User: How can a nanobody grip a surface where greasy leucines and phenylalanines lie beside histidines and charges of both signs? The target is endoribonuclease YbeY from the Parcubacteria group, and numbering runs sequentially along each chain.

Target: MDNKEFCTIKNETKGKLPSLPFVSIKEKILGKKYDLSIIFLKEKDQKKINRKYRGKNKSTNILSFPLEKLSGEITFDPQKVKKDAPLFKMRYREFLKLLFIHGCLHLKGFEHSSRMEKEEQKFMKMFS

Starting nanobody: EVQLVESGGGLVQAGGSLRLSCVASGIGYEFWITAWYRQPPGNERDWVATIFSGMTAYADSVKGRFTVSRDNAKNTLYLQMNSLEPEDTATYYCWDREDDIWGQGTLVTVSS

In silico complex, binder last:
């Protein structure tokens, strides 16, 4: 019966997305009924959102927005993610996975804490 | 309006330890991707370590001896430096990736 899609992925950039199990990760962290919208944006569009919501006139690699109790949105600037990945000695795909897990945990209601960090590492291993 | 201030540098003998701190100030500031860099006398700044949440990466020259960490409640980034060598002599800077903000640095001198 579950014909409703609870995880949508939209790519508004020209590049291909890495093959990540977005749906599986989202379901494991947020649950199957959480309605998550994932959008990959050009730098200019991510910059606009970051300026509106955080007052910063620059793009950023990820933003996450709780919308309703069981819905939210995650936006990425994939070029920024690629640029930042070497700072962690990670490939683009691996760093994007880390950011996505981080975003999902934030939407679940975690604050930045040692508990959130432990959850991040757990899910990074689970989806390695 | 966001400022990063490093402290904890000083003179230490080879084999010794120091703990550097980087305190961030500014309304609503939260650490995101942050890093430590160092500038040896007469040289360019070299990357030392990066931290994002609980994930860290280190330059090969310091791996196993240095540990980066942070306390988000205190808005403080730390660099624990053990088994110091004269080659670790440098001015150490913290860096905020998002706003491209650097602290003013703290000098570490390791004598033999």
């Amino acid at each position: 019966m579950d014909n409703k899609e609870f995880c949508t992925i939209k790519n508004e950039t020209k590049g291909k997305l890495p093959s990540l199990p977005f749906v599986s990760i989202k379901e494991k962290i947020l649950g199957k009924k959480y309605d998550l919208s994932i959008i990959f944006l050009k730098e200019k569009d991510q910059k606009k959102i970051n300026r509106k919501y955080r007052g910063k006139n620059k793009s950023t690699n990820i933003l996450s927005f709780p919308l309703e109790k069981l819905s939210g949105e995650i936006t990425f600037d994939p070029q920024k993610v690629k640029k930042d990945a070497p700072l962690f000695k990670m490939r683009y795909r691996e760093f994007l996975k880390l950011l996505f897990i981080h975003g999902c945990l934030h939407l679940k209601g975690f604050e930045h804490s040692s508990r959130m960090e432990k959850e991040e590492q757990k899910f990074m291993k689970m989806f390695s | 309006e966001v400022q990063l201030v490093e402290s904890g540098g000083g003179l230490v003998q080879a084999g010794g330890s120091l703990r550097l701190s980087c305190v961030a100030s500014g309304i609503g500031y939260e650490f995101w991707i942050t890093a430590w860099y160092r500038q040896p006398p007469g040289n360019e700044r070299d990357w030392v370590a990066t931290i994002f949440s609980g994930m860290t990466a280190y330059a090969d020259s310091v791996k196993g001896r240095f540990t980066v960490s942070r306390d988000n409640a205190k808005n403080t980034l730390y660099l624990q430096m053990n088994s110091l060598e004269p080659e670790d002599t440098a001015t150490y800077y913290c860096w905020d990736r998002e706003d491209d903000i650097w602290g003013q640095g703290t000098l570490v001198t390791v004598s033999s």

Expert: It has to cover the hydrocarbon without stranding polar groups. Every structure and binding effect here is a computed estimate, not a measurement. Each variant is compared with the template, the best design so far.

User: Does F52H improve binding, or is it a liability?

Expert: It's a large predicted liability. Phe52, in CDR2, nestles against the target's Phe88, Leu98, Leu99 and His102. Histidine yields no reliable pose, probably because its polar ring suits this oily patch poorly.

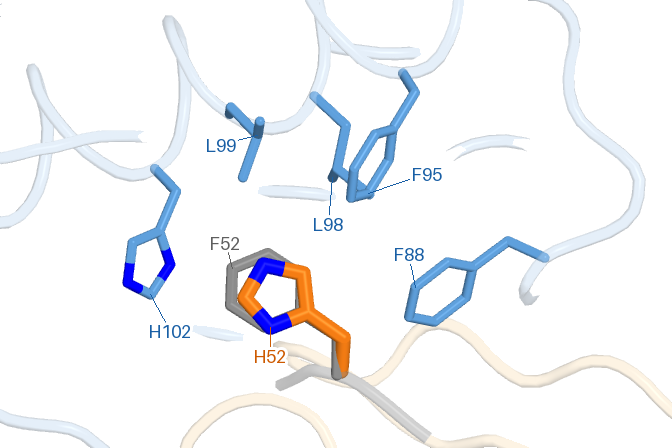
F52H laid onto the template's pose near target Phe88, Leu98, Leu99 and His102, with the old side chain gray, the new orange and target residues blue. Dashes in these pictures mark polar contacts in a single prediction; some don't hold up in repeat predictions, and the text doesn't count them.

User: I'm tempted to drop R97A. Would that mean missing a better binder?

Expert: No, drop it; predicted binding declines. Arg97, in CDR3, forms a salt bridge with target Asp84, despite the nearby positive Lys80 and Lys83. Alanine merely grazes Lys80, apparently replacing none of that contact.

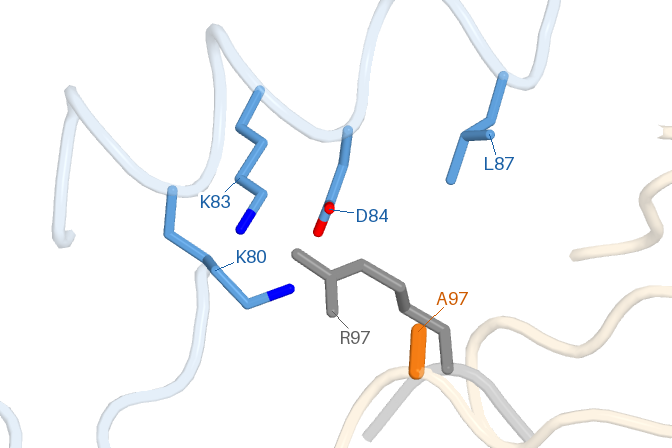
R97A beside target Lys80, Lys83, Asp84 and Leu87.

User: Does M55I leave the target bound more firmly?

Expert: No, about as firmly in the model. Both hydrophobic side chains rest on target Leu98 from CDR2. The template keeps methionine.

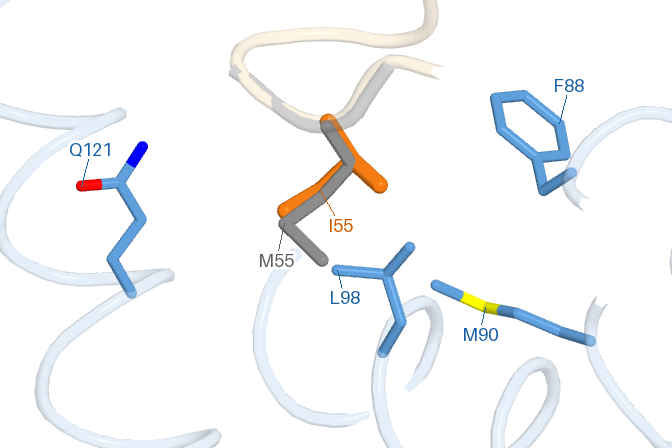
M55I near target Phe88 and Leu98.

User: Rate I33H/W95F/E98T as a modification.

Expert: Very harmful, by prediction. In the template, CDR1's Ile33 lies against target Asp84 and Phe88, while in CDR3 Trp95 covers Leu87 and Glu98 hydrogen-bonds to Thr60. The variant has no dependable pose, and the blame can't be apportioned.

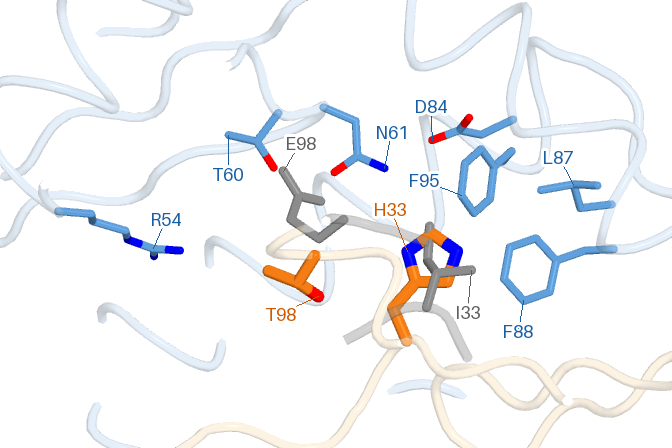
I33H and E98T near target Thr60, Asp84 and Phe88.

User: Does G28N/S53E/G54S do anything to binding?

Expert: Yes, it strengthens predicted binding and becomes the template. In CDR2, Ser53 hydrogen-bonded to target Glu120; Glu53 instead bonds to His102 and His112, plausible partners for a carboxylate. Ser54 takes over Glu120, whereas Gly54's backbone bonded to Gln121. Position 28, in CDR1, makes no steady contact either way. The pose also shifts, so no single substitution earns the credit.

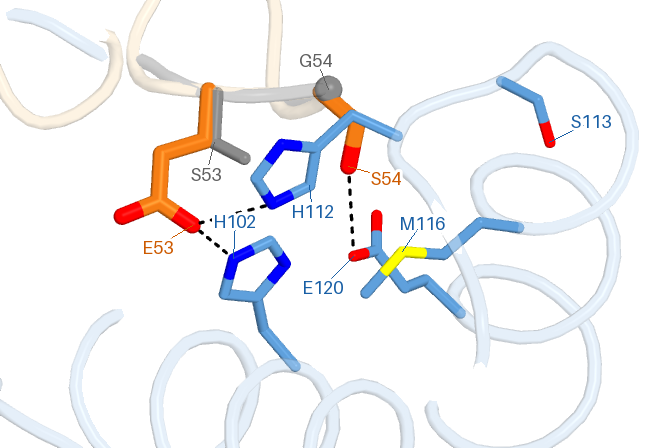
S53E and G54S near target His102, His112 and Glu120, with the old binder laid onto the new pose.

User: Does E30M render the binder less effective?

Expert: Yes, it's predicted to be less effective. Glu30, in CDR1, only brushes target His112, and methionine only brushes Arg54. The cost may be indirect, since the binder's Phe31 leaves target Arg54 and its Trp32 leaves Lys56.

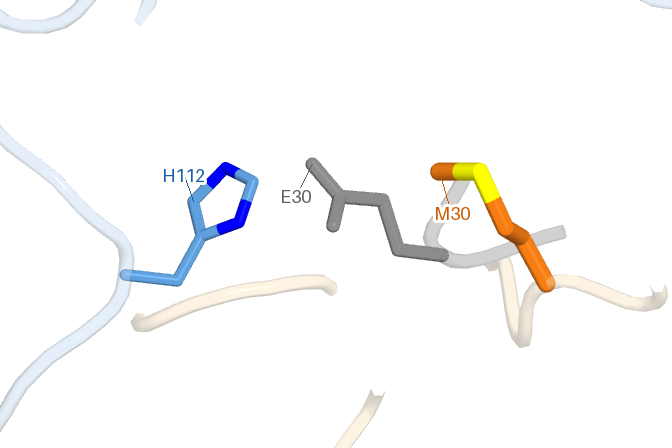
E30M near target His112.

User: Is E30Y/I51L/T56D an improvement or a liability?

Expert: A severe liability in the prediction, with no trustworthy pose. Glu30 and CDR2's Ile51 hardly meet the target, but Thr56 hydrogen-bonds to its Glu117. Aspartate there might be repelled, though that substitution isn't isolated.

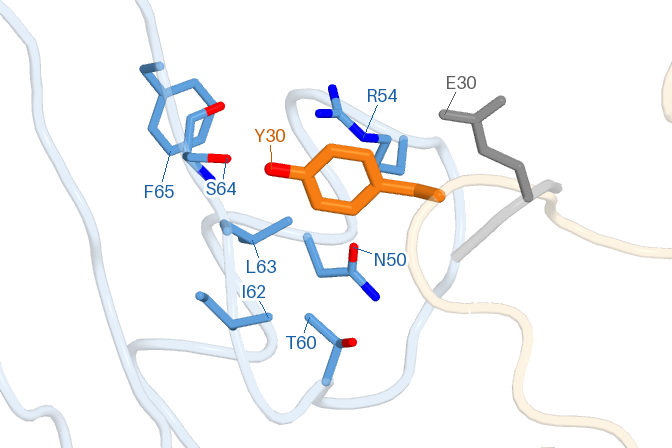
E30Y laid onto the template's pose near target Arg54, Ile62 and Ser64.

User: Would dropping E53Y mean missing a better binder?

Expert: No, modelled binding falls sharply. Tyrosine still lies against target His102 and His112 and reaches Glu117, but loses glutamate's hydrogen bond to His102. The histidines seem to prefer a carboxylate to a bulky neutral ring.

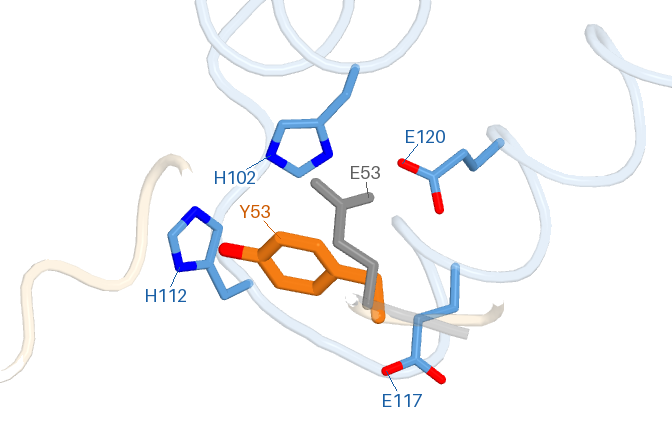
E53Y near target His102, His112 and Glu117, with the old binder laid onto the new pose.

User: I'm curious whether R97W holds the target more firmly.

Expert: No, far less firmly, according to the model. Arg97 now pairs with target Asp84 and leans on Leu87. Tryptophan gives no convincing pose; perhaps its broad, rigid ring doesn't fit.

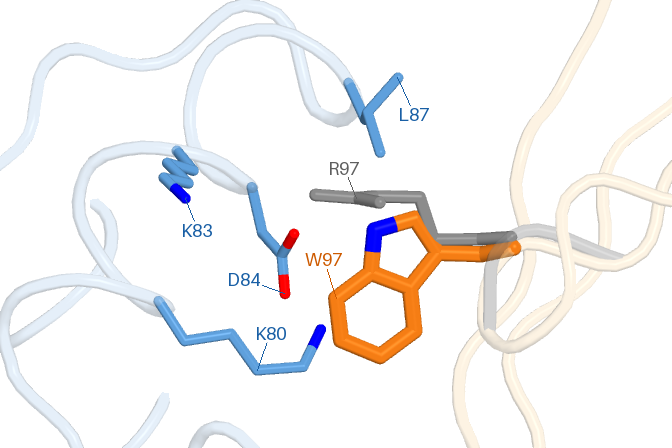
R97W laid onto the template's pose near target Lys80, Asp84 and Leu87.

User: How would you rate Y29D/E53G/A57L?

Expert: Strongly harmful, the model suggests. CDR1's previously idle position 29 gains a salt bridge to target Arg54, and Leu57 in CDR2 adds Lys89 to alanine's Phe88 contact. But Gly53 gives up the histidine hydrogen bonds, and the pose shifts. That loss is a plausible, unproven culprit.

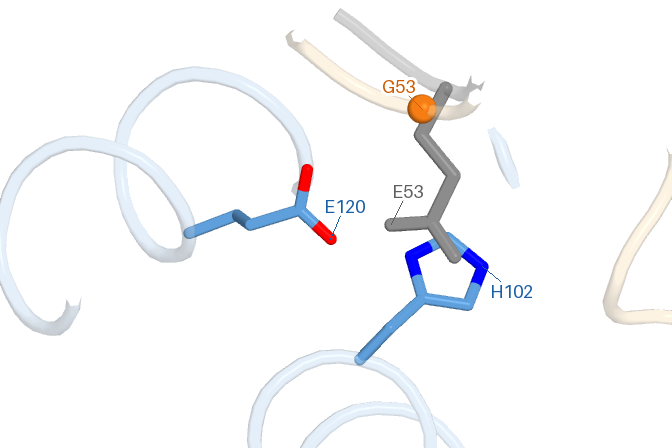
E53G near target His102 and Glu120, with the old binder laid onto the new pose.

User: Does M55I do anything on the current template?

Expert: Yes, it strengthens predicted binding and is carried forward. Met55 now touches target Leu98, Leu99 and His102; isoleucine trades Leu99 for Phe88, and framework Arg70 gains a hydrogen bond to target His112. The branched side chain may fit the shifted pose better, which would explain why it was neutral earlier.

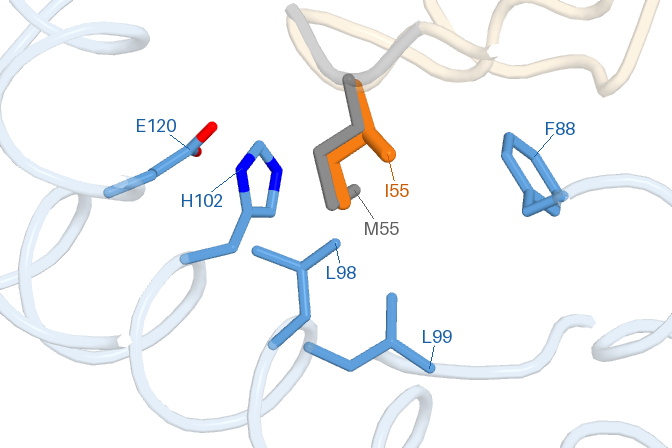
M55I among target Phe88, Leu98, Leu99 and His102.

User: Does I33Y make the binder less effective?

Expert: Yes, much less in the prediction. Tyrosine keeps isoleucine's contacts, hydrogen-bonds to target Asp84 and reaches Leu87. However, the binder's Thr50 loses its bond to Leu87's backbone, and Phe31 and Trp32 change contacts. The larger ring probably displaces its neighbors.

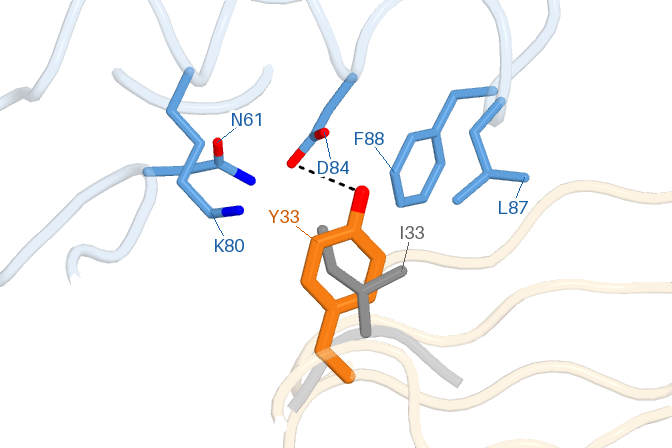
I33Y against target Asp84, Leu87 and Phe88.

User: Does S54R help binding or hinder it?

Expert: It's expected to hinder it. Serine hydrogen-bonds to target His102 and Glu120. Arginine instead bonds to Ser113's backbone and forms a salt bridge with Glu117, while the binder's Glu53, Thr56 and Arg70 each lose a hydrogen bond. One new ion pair apparently can't repay a disturbed network.

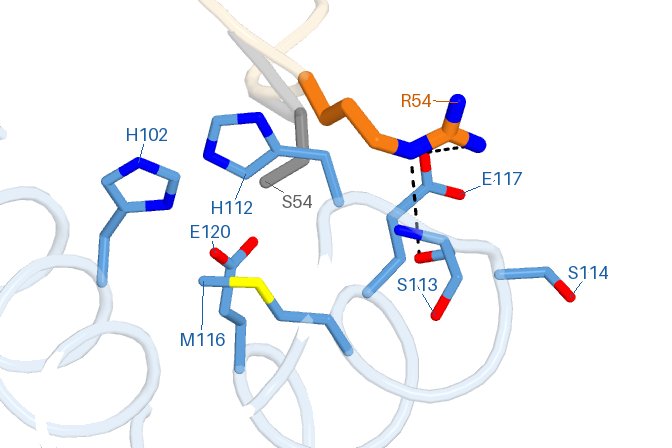
S54R near target His102, Ser113, Glu117 and Glu120.

User: If I drop R97P, do I miss a better binder?

Expert: No, it's predicted to bind about the same, so Arg97 stays. Proline forfeits the salt bridge to target Asp84, but keeps the Leu87 contact and removes a positive charge near Lys80. These effects may cancel. Alanine, which fared worse, offered no such packing.

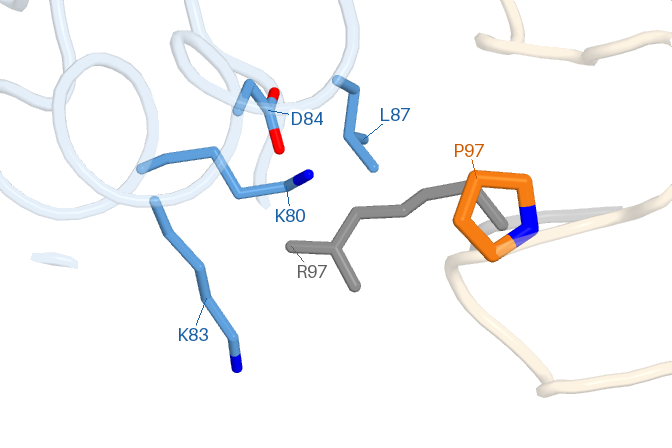
R97P beside target Lys80, Asp84 and Leu87.

User: Is the target held more firmly with F31L/I51L/E53P?

Expert: No, the computed hold is far weaker. The pose shifts, with position 31 moving from target Arg54 to His102 and position 51 still skimming Phe88. Pro53 loses glutamate's bonds to His102, His106 and His112 and its salt bridge to Arg54. That fits the other replacements of Glu53, without isolating the cause.

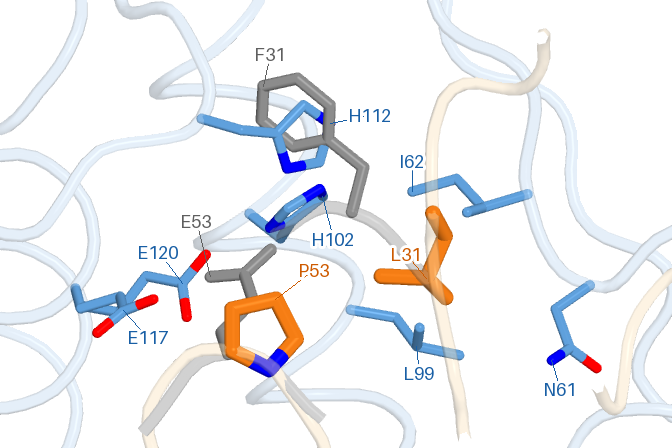
E53P and F31L near target His102, His112 and Glu120, with the old binder laid onto the new pose.

User: Rate F31V/I55V/D99Y.

Expert: Very harmful, as modelled. Val31 lacks phenylalanine's contact with target Arg54, Val55 keeps Phe88 and Leu98 but misses His102, and Tyr99 in CDR3 forfeits aspartate's salt bridge to Lys56. Any of these losses could contribute.

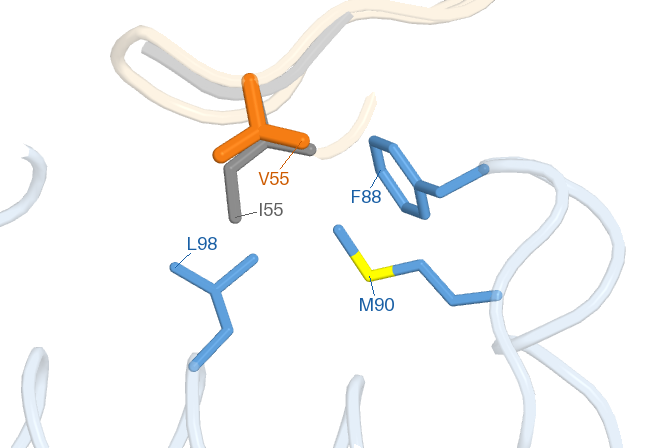
I55V near target Phe88 and Leu98, with the old binder laid onto the new pose.

User: Does W32H affect binding at all?

Expert: Yes, it strengthens predicted binding and joins the template. Tryptophan simply rested on target Lys56; histidine also hydrogen-bonds to it, as does the backbone of the binder's Asn28. A smaller polar ring seems to suit this lysine, even though the binder's Asp99 loses its salt bridge there.

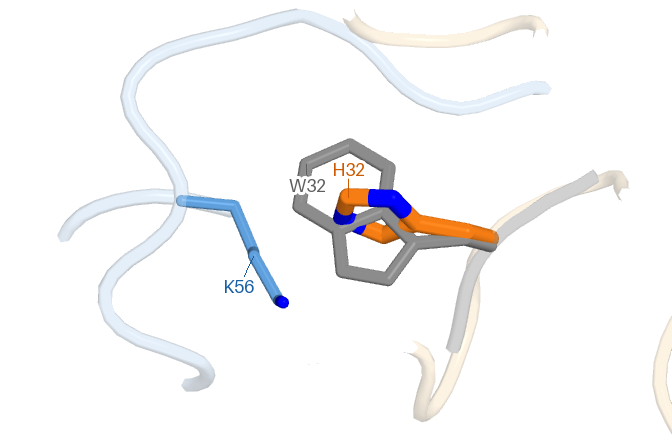
W32H beside target Lys56.

User: Which design is best overall?

Expert: The one carrying G28N/W32H/S53E/G54S/M55I, predicted to bind far better than the start, with a confidently modelled interface.

Final nanobody: EVQLVESGGGLVQAGGSLRLSCVASGINYEFHITAWYRQPPGNERDWVATIFESITAYADSVKGRFTVSRDNAKNTLYLQMNSLEPEDTATYYCWDREDDIWGQGTLVTVSS

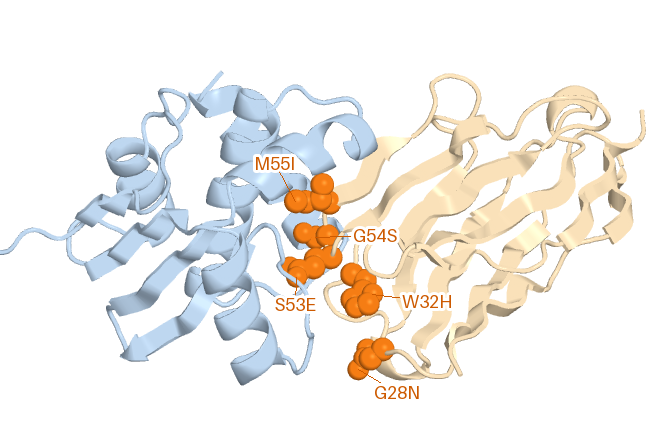
The final complex, with the target pale blue, the binder pale orange and side chains that differ from the start as orange spheres.

User: What does this target want from a binder?

Expert: The predictions favor hydrophobic cover for the target's helical patch of Leu87, Phe88, Leu98 and Leu99, supplied by the binder's Ile33, Phe52, Ile55 and Trp95. Beside it, they favor a carboxylate at binder position 53 for target His102, His106 and His112, with the small hydroxyl side chains Ser54 and Thr56 serving Glu120 and Glu117. At the edges, binder Phe31 meets target Arg54, His32 bonds to Lys56, and arginine or proline at 97 touches Leu87.

They disfavor histidine at binder position 52, replacing Glu30 or Glu53, alanine at 97, and added bulk at 33, 54 or 97. A new hydrogen bond or salt bridge seems a poor bargain when it unseats the neighboring contacts.